# Side-chain replacements in a minibinder against an archaeal GlcNAc-PI de-N-acetylase

The target was an archaeal GlcNAc-PI de-N-acetylase, or possibly one domain of it.

Target sequence: MKILVIAAHPDDEVLGMGATIKKLSDKKHKIHLCVVSEGASAQYQDKKMIKVRKEACIKAGKILGISHFTFLEFPDAKLDTVPQLEINIELEKIISKIKPEVVYTTPFHDLMIDHKKVHVCTLVAARPIASSVKQILCYEIPGITKNPFEPNIYEKIDKELAFKIKAFLSYKSEVMKFPHPRSIESIENLSIQRGIESGLKKAEAFQLIRHILDK

The starting design was a helical minibinder of 72 residues.

Starting sequence: MTEYNREDVEEVLEDAKEDRSADPAIVMANVKMALDPDDEYYEKAKEGFKYYYEIDGGDIEDVIEFIEEVLK

This is the structural model for those sequences.
Amino acid sequence: MKILVIAAHPDDEVLGMGATIKKLSDKKHKIHLCVVSEGASAQYQDKKMIKVRKEACIKAGKILGISHFTFLEFPDAKLDTVPQLEINIELEKIISKIKPEVVYTTPFHDLMIDHKKVHVCTLVAARPIASSVKQILCYEIPGITKNPFEPNIYEKIDKELAFKIKAFLSYKSEVMKFPHPRSIESIENLSIQRGIESGLKKAEAFQLIRHILDK
Amino acid sequence: MTEYNREDVEEVLEDAKEDRSADPAIVMANVKMALDPDDEYYEKAKEGFKYYYEIDGGDIEDVIEFIEEVLK
Repeated sequence: MKILVIAAHPDDEVLGMGATIKKLSDKKHKIHLCVVSEGASAQYQDKKMIKVRKEACIKAGKILGISHFTFLEFPDAKLDTVPQLEINIELEKIISKIKPEVVYTTPFHDLMIDHKKVHVCTLVAARPIASSVKQILCYEIPGITKNPFEPNIYEKIDKELAFKIKAFLSYKSEVMKFPHPRSIESIENLSIQRGIESGLKKAEAFQLIRHILDK
Repeated sequence: MTEYNREDVEEVLEDAKEDRSADPAIVMANVKMALDPDDEYYEKAKEGFKYYYEIDGGDIEDVIEFIEEVLK
């Protein structure tokens, strides 16, 4: 099955669903990652960080078994200044080319405007009449998604959490010290909490946005 | 160690023995996560994960021997 993961910034895909990506890849699903923004601010010294974060994204994706990468390179932290039509066009091209059955996207209720924008653009690009997409989910981002995130899908990740942690360590500049939500300890604790909510030892959590049952 | 922790550590050992191509860093991370933070081997497992991550390699047999020591 072909699965498209949409991230606003490099690292969203690992923080939100890195263990699930590994699990899906181990089941021989084809995982395509699309990163919408360039992942660094427009300041002069930040342009060097764009390359560093892109390389980290590819390294993390190889650990998780991501098959293909598309980098759209829209301005980081300023997606609200980009016309929705421009992002829609690029996402429609990707969806039309890949023809994914399942799309995972950024959360809507989020402190970061970029996540909200990408979420809305995903829904437009993946409309039933315009696309092959039968299922849309969104993931949460630790410490950024507005409280409460209200998951209705829980993925068991007992064996995959170690891969999520290893993949996130590829983003050296993004790993923070406890008690920051992006610390290794906090990532482990969130997975345990989502496990507890669902009767599992460890879980990644999602919201199912749309599922078309046409069989 | 509790029976629940022991069962989890035994599963990590069995998986490593069944697939000797497993990444030593991944196996060590799984051992660390199976242990209580107060376990005498917890810090060794955490440092082992860092070591195998940094060298991007290592010998899975050394990790298996460590797990066998934890289970003694």

The site centred on a target helix carrying L161, A162, F163, I165, K166, L169 and S170. Around it lay the target's E188, in a helix, and D158, K159, K201 and K202, in loops. All structures and outcomes described here were computed, and none was measured. Each design was made from, and compared with, the best so far, called the reference.

## 1. I26L

I26L scored far below the reference, which was the starting design. On the binder's second helix, I26 had rested against the target's A162, F163 and K166; with leucine, no reliable complex was predicted. Leucine is equally hydrophobic but branches one carbon further from the backbone, suggesting that shape mattered here.

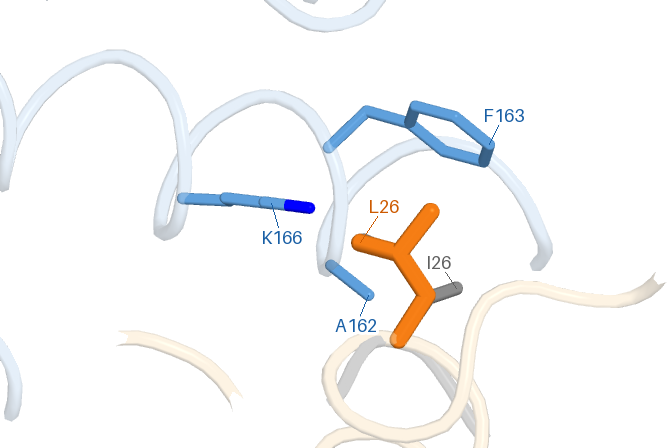
I26L beside target residues A162, F163 and K166, with the old side chain gray, the new one orange and the target's residues blue. In every panel, a dashed line is a polar contact in that particular model; the discussion ignores those that don't recur across predictions.

## 2. I26V

Valine at the same position, I26V, also scored far below the reference and gave no dependable binding mode. It keeps isoleucine's branch point but is one carbon shorter, and may have failed to fill the space over the target's A162 and F163.

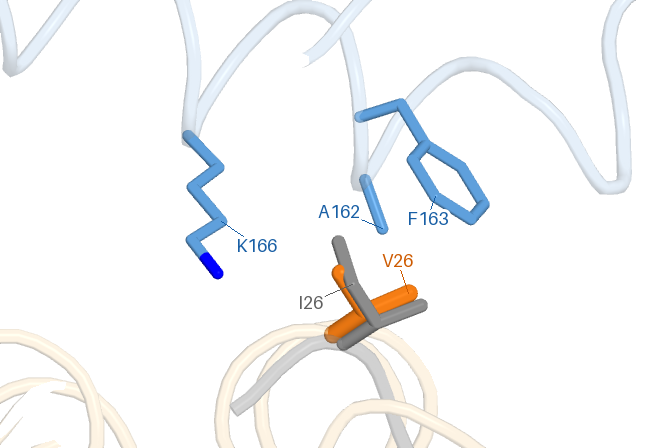
I26V with target residues A162, F163 and K166.

## 3. N30D

N30D scored below the reference. One helical turn beyond I26, the binder's N30 had only grazed the target's D158 and A162. The variant could not be placed with confidence, but a new negative charge near D158 was a plausible cost.

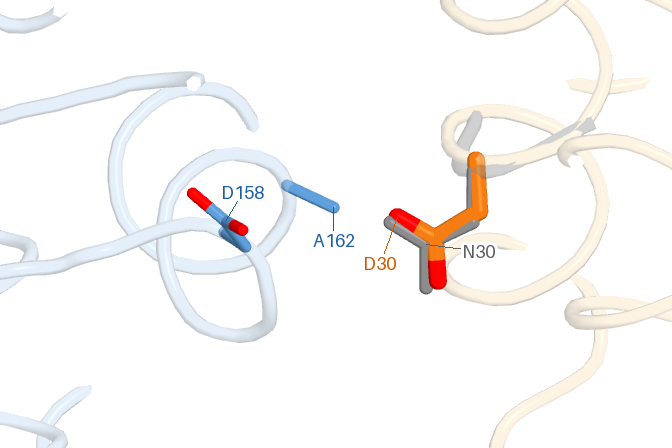
N30D near the target's D158 and A162.

## 4. I26W/M33E

The double replacement I26W/M33E fell far below the reference, with no trustworthy pose. M33, also on the binder's second helix, had lain against the target's L161, A162, I165 and E188. Glutamate would bring a charge to this largely nonpolar patch, beside another acid, while tryptophan might crowd the space at position 26. Either could have been responsible.

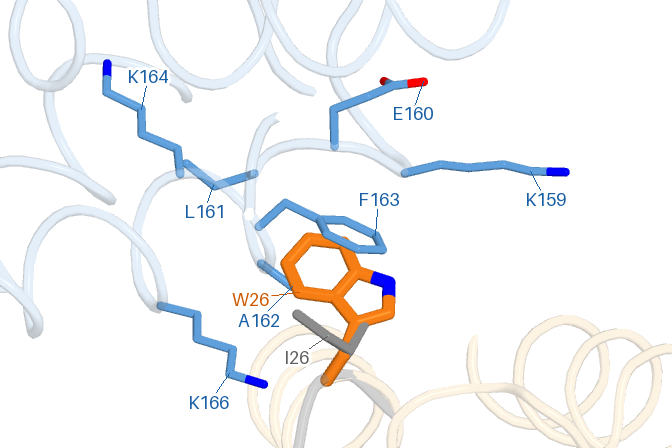
I26W laid onto the earlier design's pose, with target residues K159, E160, L161, A162, F163, K164 and K166.

## 5. I26W/N30V

I26W/N30V likewise scored far below the reference, and its placement was uncertain. The bulky tryptophan, shared with the previous design, was a natural suspect. However, valine also removed the polar amide near the target's D158, and neither replacement was tested alone.

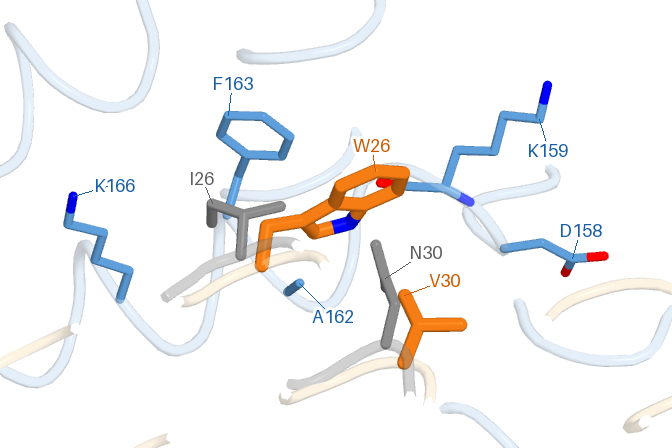
I26W/N30V laid onto the earlier design's pose, with target residues D158, K159, A162, F163 and K166.

## 6. D8W/Y53Q

With D8W/Y53Q the design scored far below the reference. D8, on the binder's first helix, had formed a salt bridge with the target's K201. Y53, on its third, had leaned on the target's K166 and L169 and hydrogen-bonded to the L169 backbone. No convincing complex emerged, perhaps because a charge pair and a broad ring surface were removed together.

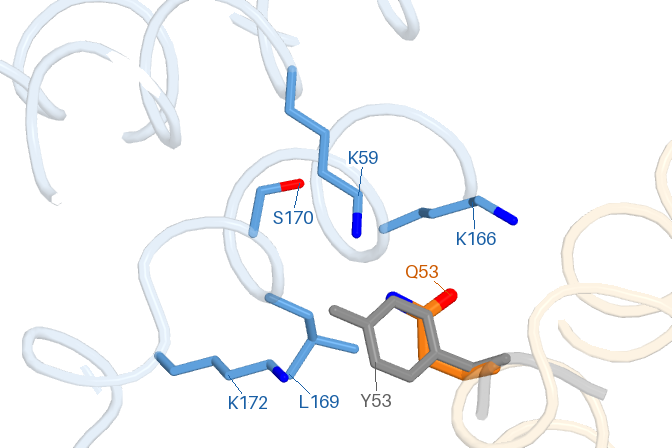
Y53Q among target residues K59, K166, L169, S170 and K172.

## 7. I26Q

I26Q came out far below the reference, again without a credible pose. Its polar amide probably suited the target's A162, F163 and the hydrocarbon stem of K166 poorly. All three single replacements of the binder's I26 thus pointed to a need for both nonpolar character and a particular shape.

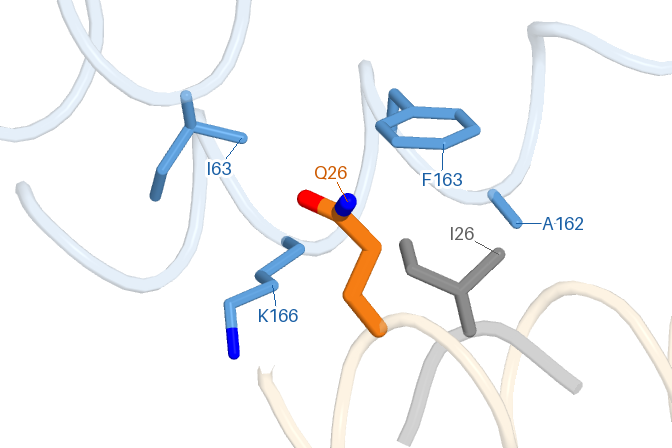
I26Q with target residues I63, A162, F163 and K166.

## 8. D8W/Y53I

D8W/Y53I scored below the reference. The binder's W8 lay against the target's K202, giving up the salt bridge to K201, while I53 kept contact with K166 and L169 but lacked the backbone hydrogen bond. Elsewhere, the binder's Y4 met K201 and its D56 lost a salt bridge to K166.

The drop was smaller than for D8W/Y53Q, which differed only at position 53. Alongside W8, a nonpolar side chain therefore seemed to suit the L169 surface better than an amide.

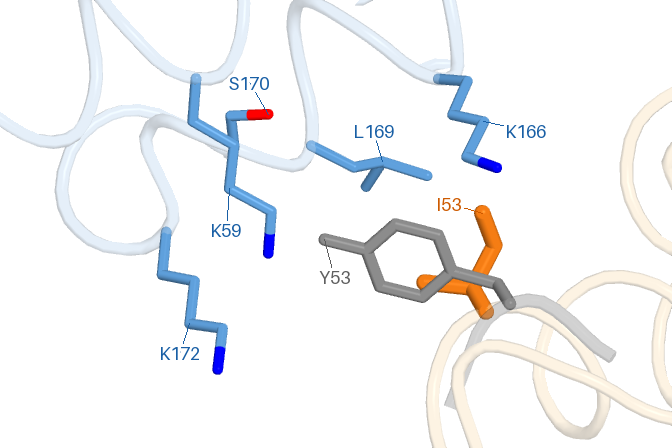
Y53I among target residues K59, K166, L169, S170 and K172.

## 9. N30Q

N30Q scored far above the reference and replaced it. Where asparagine had merely brushed the target's D158 and A162, glutamine hydrogen-bonded to the backbone of K159. The extra methylene presumably let the amide reach this partner without adding charge, as aspartate had done.

The binder's Y4 and E11 also settled against the target's K201 and K159, respectively, while its D56 lost the salt bridge to K166. Part of the gain may therefore have come from a broader adjustment of the interface.

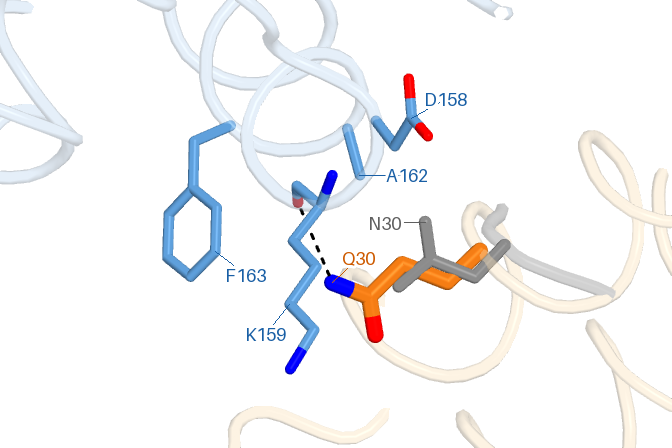
N30Q with target residues D158, K159, A162 and F163.

## 10. M33V/Y53F

Against the new reference, which carried Q30, M33V/Y53F scored far lower. The binder's M33 had covered the target's L161, A162 and E188; the shorter valine retained only L161, although its backbone hydrogen-bonded to K202. F53 stayed on the target's K166 and L169 but had no hydroxyl for the L169 backbone.

The binder also gained a backbone hydrogen bond from Y4 to K201 and a contact between A29 and A162, which evidently did not compensate. Reduced coverage at position 33 was a plausible cause, but could not be separated from the missing hydroxyl.

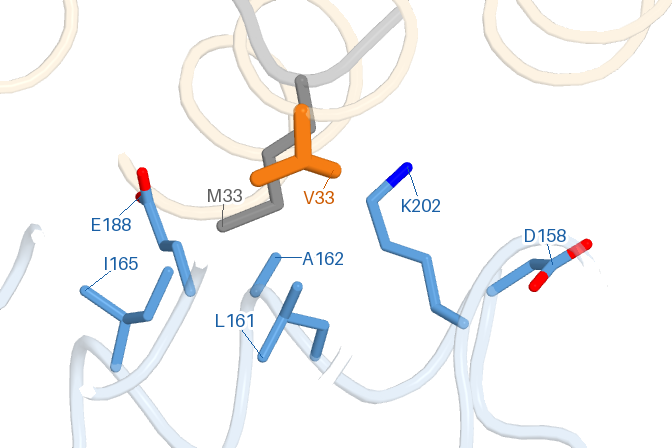
M33V with target residues D158, L161, A162, I165, E188 and K202.

## 11. D56N

The loop replacement D56N placed the design below the reference. Binder residue 56 made only marginal contact with the target's K166 both before and after, so the contacts did not explain the result. A longer-range attraction between aspartate and lysine may have been lost.

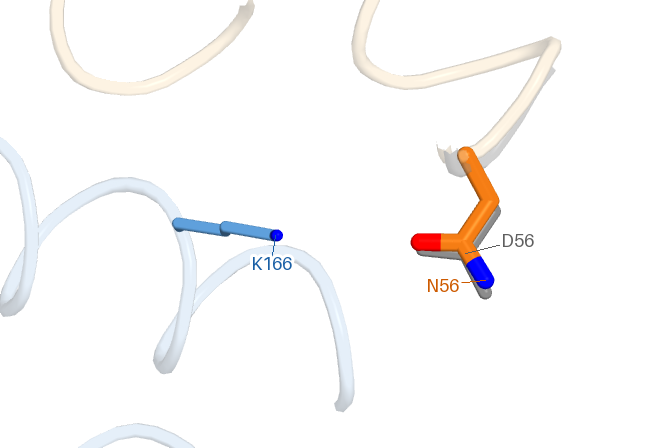
D56N beside the target's K166.

## 12. M33L

M33L scored above the reference and was carried forward alongside Q30. Leucine kept methionine's contacts with the target's L161, A162 and E188, added I165 and K202, and formed a backbone hydrogen bond to K202. The binder's A29 also came against A162.

That hydrogen bond and the A29 contact had both appeared in M33V/Y53F, so they did not guarantee a gain. The likelier explanation was fuller coverage of the nonpolar patch by a side chain longer than valine and more branched than methionine.

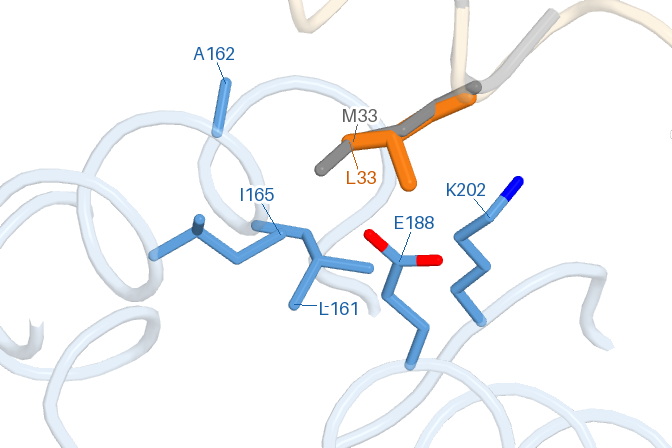
M33L with target residues L161, A162, I165, E188 and K202.

## 13. F49I

F49I dropped the design far below the reference, now N30Q/M33L. From the binder's third helix, F49 had packed against the target's I165 and L169, which isoleucine scarcely reached.

Contacts changed elsewhere too. The binder's A25, K46 and Y53 gained interactions with the target's K166, E185 and K59, respectively. Meanwhile, its D8 stopped packing on K201, E11 stopped packing on K159, and D15 lost its salt bridge to K159. Removing the ring may have let the binder tilt, drawing its first helix away.

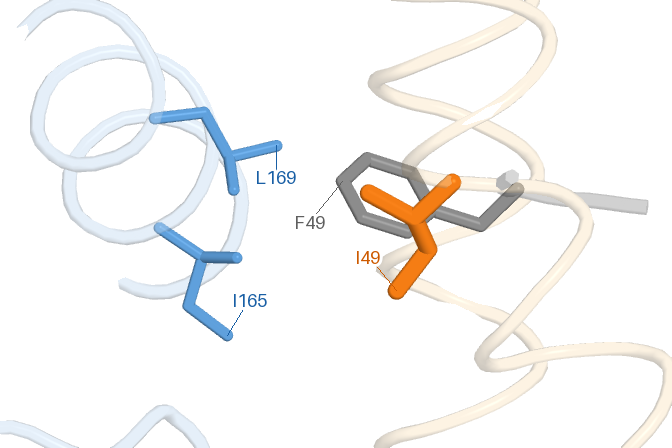
F49I with the target's I165 and L169.

## 14. D8N/D15N

D8N/D15N, which neutralised two acids on the binder's first helix, scored far below the reference. At position 8, packing and a salt bridge with the target's K201 gave way to a hydrogen bond. At position 15, a salt bridge with the target's K159 dwindled to a faint contact, and the binder's E11 also lost its packing and salt bridge with that lysine.

Because the amides resemble the acids in size, charge was probably what mattered, although the share of each position remained unknown.

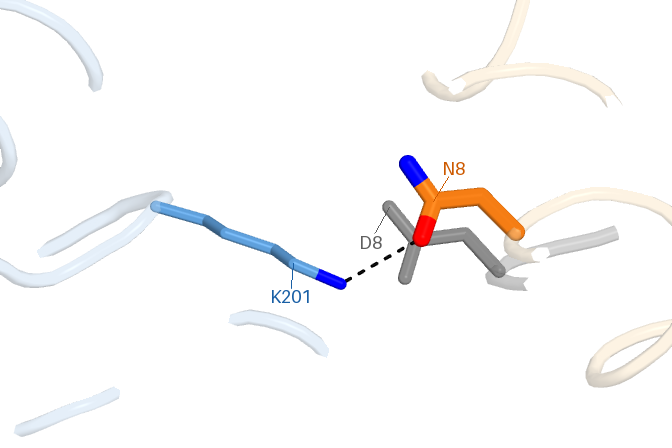
D8N beside the target's K201.

## 15. Y4S/A29L

Y4S/A29L scored above the reference and was kept. On the binder's first helix, Y4 had packed against the target's K201, whereas serine hydrogen-bonded to it through both backbone and side chain. On the second helix, A29 had touched only the target's A162, and leucine extended that contact to I165.

The gain came even though the binder's F49 lost contact with I165 and its D8 sat close to the like-charged target residue D158. The new hydrogen bonds, the added nonpolar packing or both could have accounted for it.

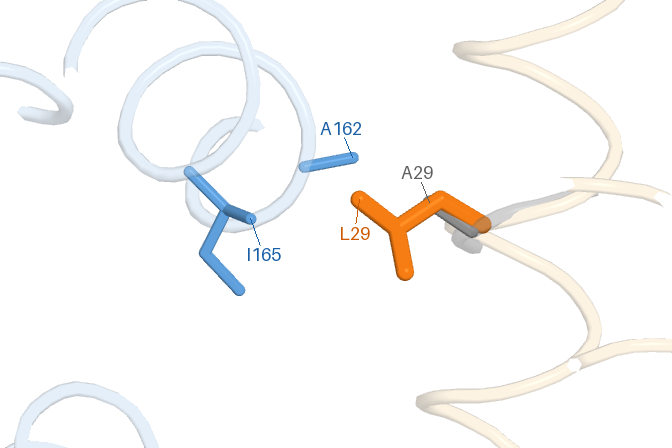
A29L with the target's A162 and I165.

## What the target wanted from a binder

The best design overall was Y4S/A29L/N30Q/M33L, which scored far above the starting design and had a confidently predicted interface.

Final sequence: MTESNREDVEEVLEDAKEDRSADPAIVMLQVKLALDPDDEYYEKAKEGFKYYYEIDGGDIEDVIEFIEEVLK

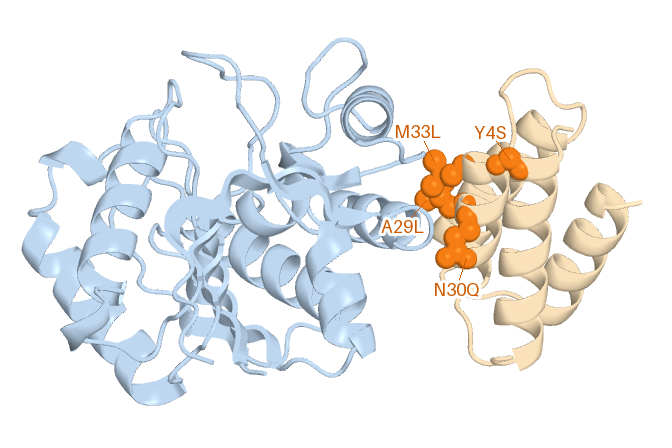
The whole final complex, with the target pale blue, the binder pale orange and the side chains that differ from the start as orange spheres.

The predictions favored a closely fitted nonpolar centre over the target's helix. Binder position 26 needed isoleucine against A162, F163 and K166, and position 33 did best with leucine across L161, A162 and I165. Leucine at 29 added to that surface, though it was tested only together with S4. The binder's aromatic F49 and Y53 covered the target's L169. The value of the Y53 hydroxyl remained unresolved, since it was never removed alone and its hydrogen bond was absent from the final model.

Around this centre, the predictions favored polar groups matched in reach and charge. The binder's Q30 reached the target's K159 backbone, and its S4 hydrogen-bonded to K201. Binder acids paired with target lysines: D8 with K201, E11 and D15 with K159, and D23 with K166. The binder's K32 paired with the target's E188, although, like E11 and D23, it was never varied.

The changes to avoid, on these predictions, were even conservative replacements of the binder's I26, an acid at position 30, a smaller side chain in place of the F49 ring, and neutralisation of D56 or of D8 and D15 together. Designs with a short or charged residue at 33, or without tyrosine at 53, also scored below their references, though always in combination with another replacement.